# Reading a minibinder's interface with LptC

The target is LptC from Flavobacteriaceae, a periplasmic protein of the lipopolysaccharide export system. The site spans a helical stretch near the start of its chain and a set of strands and loops further along.

Target sequence: MQKYKLHIIKNSVIALAMTLFFACKSNLEDVKQLSMSANDPVGISDSINVKYTDSGRLAANLISPKMYDYSNREFAFSEFPDGVVLHLYDDKNAQTTIISDYAIIYNNTDLIDLRGNVIAATPTKDTLFADQLYYDQSKEWLFTNRPATYRSKGYVTSGNGFDSDKDFKKAEILGVTGQFAVQE

The starting binder, 70 residues long: MSPWEEFQRMTPDEQEDAVREAYRVLRELLGEAQQAGDTAAAELLQEMLDALGEFFVLLKIEHKRQEAAQ

A model of the two together, with the target as the first chain:
């Protein structure tokens, strides 16, 4: 590909992002309102321990003390006010564990919004600390634009964003604010 | 045709991929602004990334509503 074609694509993406940012301010308020709304739930469940299998193999395990079901809303969601522990398993049954103080699952979507003291740890002990983390199941994409710190390969890196695949093979801190070598 | 009209003509999957690509581009620009010590640009880019993430949530919800209407 020629350099000009890449430059044109990058500029077009920036223009789209600016347009989306300005065109959707009221929609952003609606999303905020949805995630913060407090009406009576349809149901309340205690001691959640849900196992998801794929092709006869354990793919994920969600554990939480409490879930509020708001499937009666136009924008239905489930809320986990007392936190979650989410175990994700790869094709070799290696476990990545993600914990948070709070979570929202937007019902009928493949998007999970994890909030508050988010900690994710891989089987190789690579560890993410973040204020918030999105997980998109269909794209297998972990991301945040909030402060995050990532410990891996003898370094602790802090920044204002994180992007990764679900297995942390392509993990990256963005907007780096600090980096330190450490000994374990 | 405006960028918004072009976006609206995309399929749901294309729209989601476009937002993901926009997120990637803005994060690269944020990294460049941080390296250059351009704090004003970095702050703006962080705000844009926050808004884009929340827009992605709205987009996912709307796409699910469209599926249910079929």

Every structure and outcome here reflects a computed view of the interface, with nothing measured in a lab. All swaps are in the binder, and each mutant is built on the running best and compared with it.

## Helix 3 along the strands and loops

Binder L29 touches target I14, F56 rests on target L111, D136, W141 and F143, and L58 meets target N27 and V31. What does L29M+F56Q+L58Y do?

Predicted affinity falls, and the mutant has no reliable placement on the target. Trading the ring at 56 for a polar amide on a mostly hydrophobic patch is a plausible cause, though the three swaps cannot be separated.

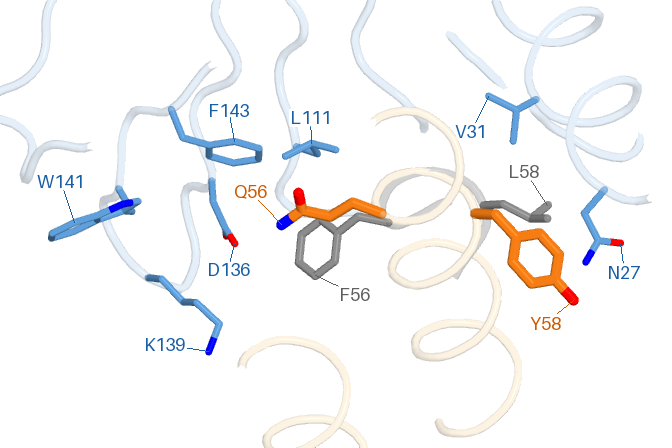
F56Q and L58Y near target V31, L111, W141 and F143, with old side chains gray, new ones orange and target residues blue. Here and below, any dashes link polar atoms that lie close in one sampled model; a bond that most other predictions lack is treated as absent in the text.

Binder I61 leans on target Y106. How does I61F fare?

Computed binding goes up sharply, and this mutant becomes the running best. F61 keeps target Y106 and adds F75 and T109, suggesting that a broad ring fills this aromatic corner better than isoleucine.

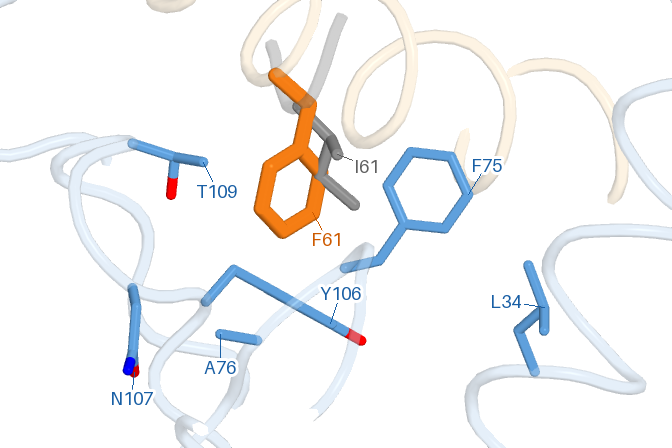
I61F beside target F75, Y106 and T109.

Binder M48 lies against target A17 and M18, V57 against target Y106 and Y134, and F61 in its aromatic corner. What follows from M48L+V57Y+F61A?

The mutant underperforms badly in silico, with no dependable bound arrangement. Alanine removes the ring at 61 and tyrosine may crowd position 57, but the share of each is unknown.

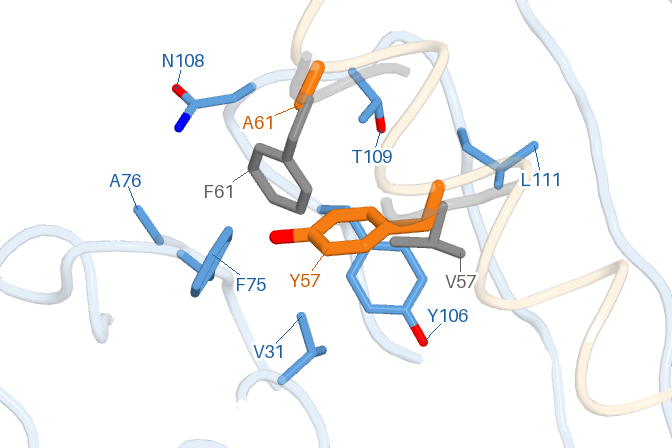
V57Y and F61A near target F75, Y106 and L111.

Binder R65, late in helix 3, has no lasting contact with the target. Does R65G matter?

It is expected to hurt. Glycine makes no steady contact either, and binder Q46 loses a hydrogen bond to the backbone of target N145. Glycine's flexibility may weaken the helix.

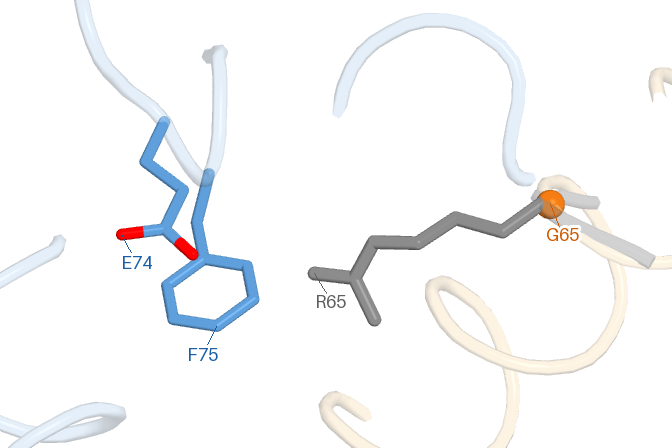
R65G near target E74 and F75.

## Helices 2 and 3 across the site

In binder helix 2, L30 touches target N160 and Q34 hydrogen-bonds to it. Where does L30Y+Q34R lead?

Computed binding goes down. Y30 still reaches target N160, but R34 finds no steady partner, and binder contacts with target V13, A17 and L20 slip. The missing hydrogen bond may contribute.

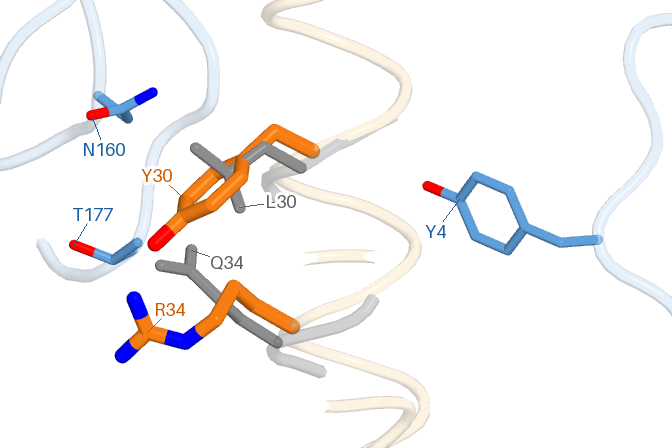
L30Y and Q34R around target Y4, N160 and T177.

Binder F55 sits on target L20 and C24, F56 on target L111, W141 and F143, and V57 on target Y106 and Y134. What about F55K+F56K+V57M?

Predicted affinity falls steeply, and no trustworthy complex emerges. Two charged lysines probably pay a high price for entering hydrophobic surroundings.

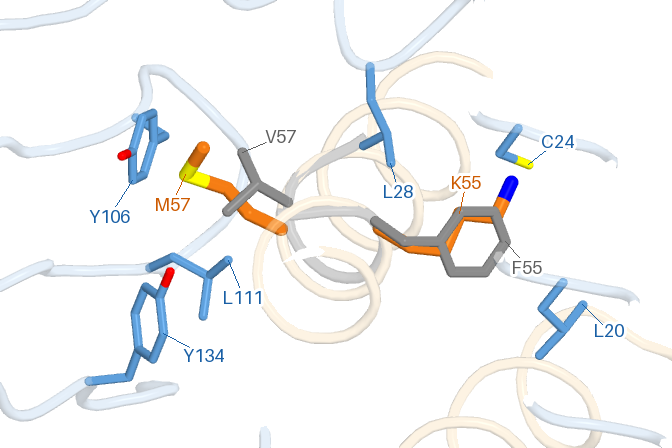
V57M and F55K, laid onto the earlier design's pose, near target L20, C24, Y106 and Y134.

Binder E28 hydrogen-bonds to the backbone of target G175, while binder K64 touches target N108 and T109 and forms a salt bridge with D110. How does E28D+K64L compare?

It underperforms in silico. D28 keeps its bond, but L64 retains only target N108, so the lost charge pair is the likelier cause.

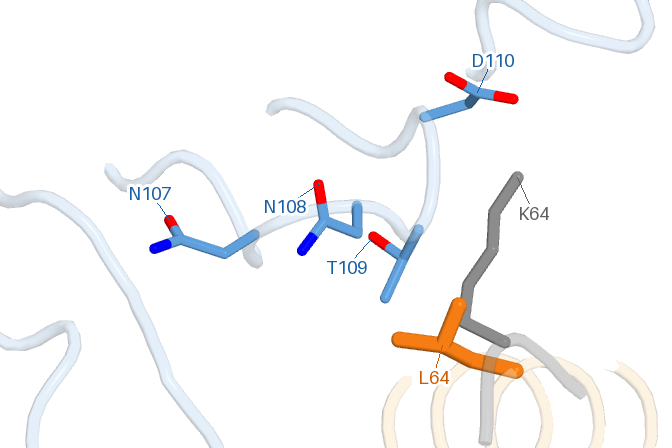
K64L beside target N108, T109 and D110.

Binder R20 lies against target W141, and F61 against target F75, Y106 and T109. What comes of R20H+F61E?

The pair is expected to hurt. H20 keeps target W141 and adds D163, while E61 touches target F75 and N108 but leaves Y106 and T109. A carboxylate seems a poor substitute for the ring.

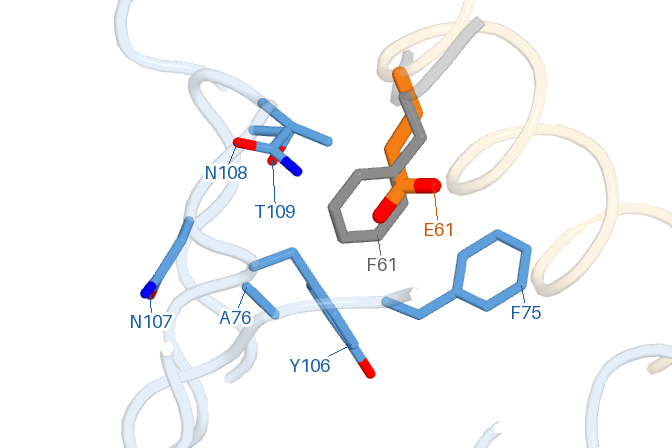
F61E among target F75, Y106, N108 and T109.

Binder A22 only grazes target V13 and A17, and R24 rests on target L174. What happens with A22F+R24Y?

Computed binding goes down a long way. Y24 keeps target L174 and hydrogen-bonds to D163, but binder R27 loses its salt bridge to that aspartate. F22 makes no steady contact, and other contacts with the target helix are lost, so the added bulk may disturb the fit.

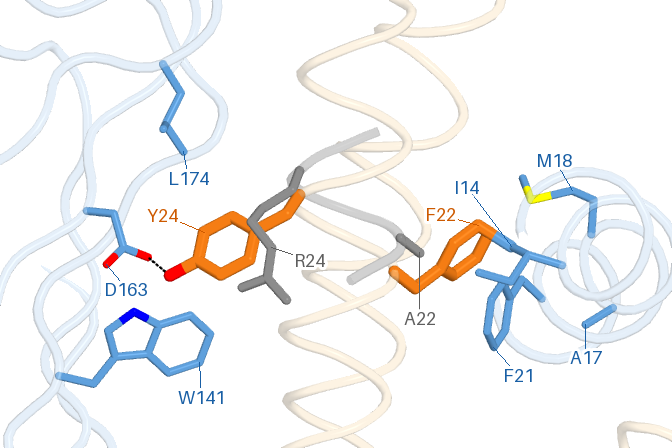
R24Y and A22F with target A17, D163 and L174.

Binder D50 forms a salt bridge with target R146, F55 covers target L20 and C24, and F61 occupies the aromatic corner. How does D50L+F55V+F61D turn out?

Predicted affinity falls sharply. L50 touches target R146 without pairing charges, V55 reaches only target C24, and D61 meets target F75 and hydrogen-bonds to N108 but loses Y106 and T109. All three losses could contribute.

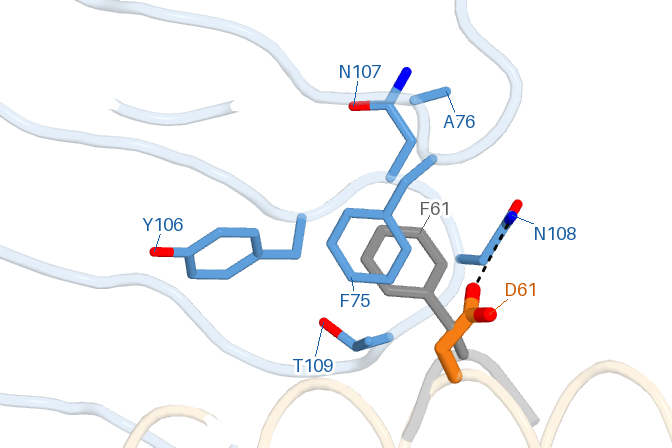
F61D near target F75, Y106 and N108.

Binder Q46 hydrogen-bonds to the backbone of target N145, and F55 contacts target L20 and C24. What does Q46R+F55M bring?

It outperforms in silico and becomes the running best. M55 keeps both hydrophobic contacts, R46 has no steady partner, and binder R27 gains target N160. These contacts do not clearly explain the gain.

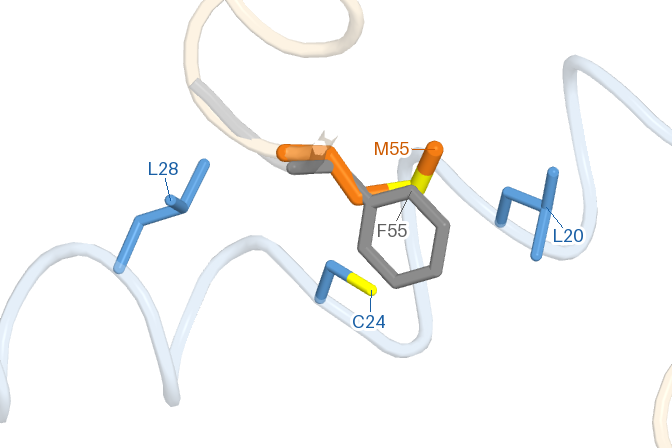
F55M beside target L20, C24 and L28.

## Around target D136 and F143

Binder K60 touches target T109, forms a salt bridge with D136 and hydrogen-bonds to S138. Does K60R change anything?

Predicted affinity holds about level, so the swap is not kept. R60 preserves those contacts and adds target L111 and a hydrogen bond to the T109 backbone. Binder E16 loses its salt bridge with target K139, perhaps offsetting the additions.

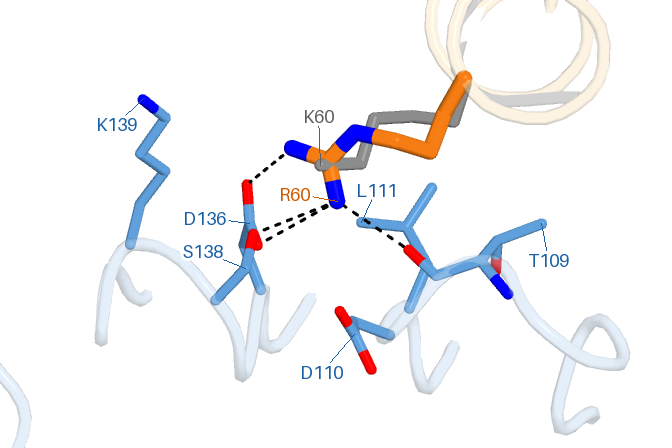
K60R among target T109, L111, D136 and S138.

Binder Q34 hydrogen-bonds to target N160, L49 contacts target N145, and F56 covers target L111, W141 and F143. What is the effect of Q34S+L49M+F56M?

It is expected to hurt a great deal. S34 loses the bond, M49 stays against target N145 without its backbone hydrogen bond, and M56 merely brushes its patch. Position 56 may need a ring, although no mutant tests that alone.

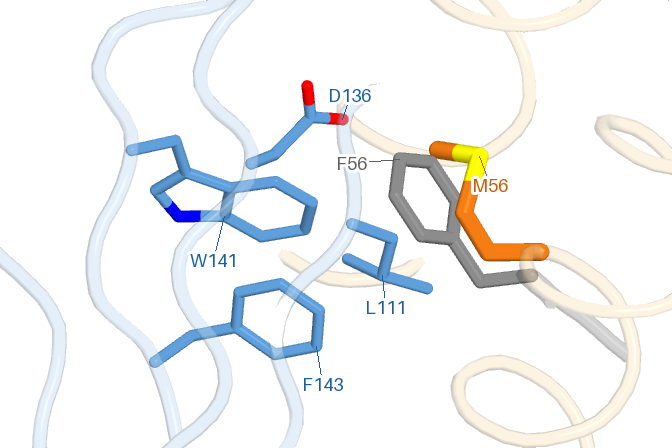
F56M facing target L111, D136, W141 and F143.

Binder Y23 rests on target W141, F143 and N145, M55 on target L20 and C24, and K60 engages target T109, D136 and S138. How does Y23M+M55F+K60R do?

Computed binding goes up, making this the running best. M23 keeps target F143 and N145, the restored F55 touches target L20, and R60 again adds target L111 and the T109 backbone bond. Binder R20 leaves target W141 for a salt bridge with D136. Since K60R alone was neutral, the gain probably involves the other swaps or the combination.

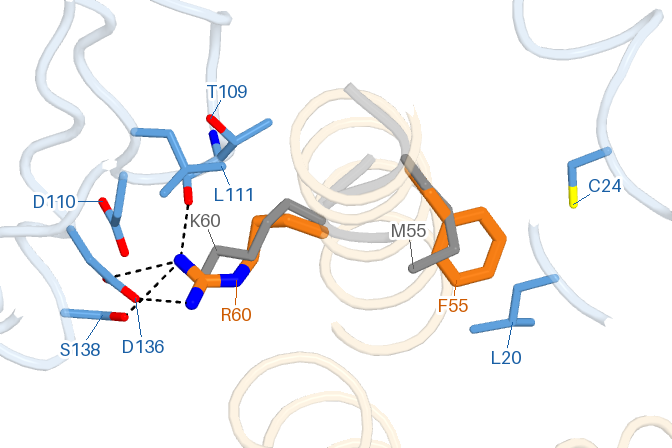
K60R and M55F with target L20, T109, L111 and D136.

## The target helix and the aromatic corner

Binder A18 skims target L16, and V25 sits against target K10 and V13. Where does A18N+V25F land?

Computed binding is about unchanged, and the running best stays. N18 remains marginal, F25 has no steady contact, and binder L26 and L29 lose their hold on the target helix. The contacts do not explain why this costs so little.

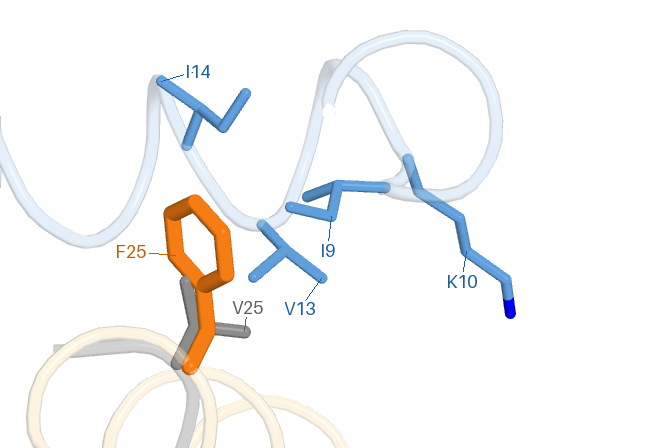
V25F near target K10, V13 and I14.

Binder E21 lightly brushes target V13, and F61 meets target F75, Y106 and T109. What does E21M+F61Y yield?

It performs about equally in silico and is not carried forward. M21 stays peripheral, while Y61 keeps all three partners and hydrogen-bonds to the backbone of target A76. The ring appears to matter more than the added hydroxyl.

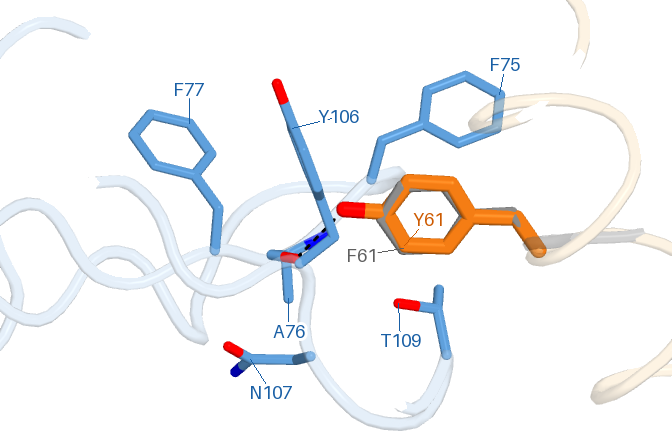
F61Y with target F75, A76, Y106 and T109.

## The whole interface

The best design is Y23M+Q46R+K60R+I61F. Its predicted affinity is far above that of the start, and its interface is modelled with confidence.

Its sequence: MSPWEEFQRMTPDEQEDAVREAMRVLRELLGEAQQAGDTAAAELLREMLDALGEFFVLLRFEHKRQEAAQ

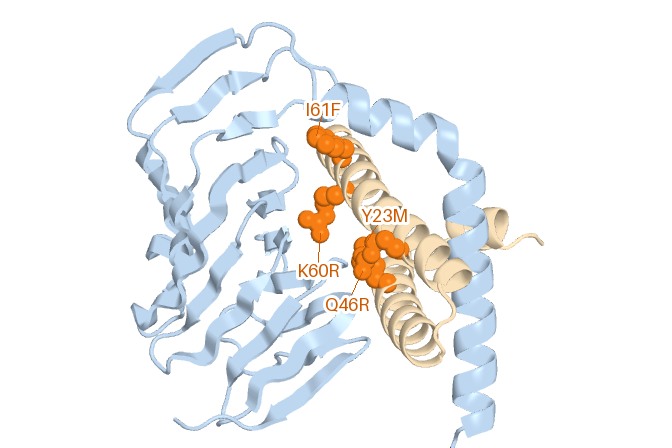
The whole final complex, with the target pale blue, the binder pale orange and side chains that differ from the start as orange spheres.

The predictions most clearly favor an aromatic ring at binder position 61, against target F75, Y106 and T109. With less certainty, because the swaps came in groups, they favor phenylalanine at 56 over target L111 and F143, and a large hydrophobic residue, phenylalanine or methionine, at 55 against target L20. Methionine is accommodated at 23, beside target F143.

Around this core, the favored designs pair charges: binder R27 with target D163, binder D50 with target R146, lysine or arginine at binder 60 with target D136, and binder K64 with target D110.

The predictions disfavor glycine at binder 65, along with mutants that put small or charged residues at 55 or 61, remove the ring at 56, drop the hydrogen bond from 34 to target N160, or add bulky rings at 22 and 24 together.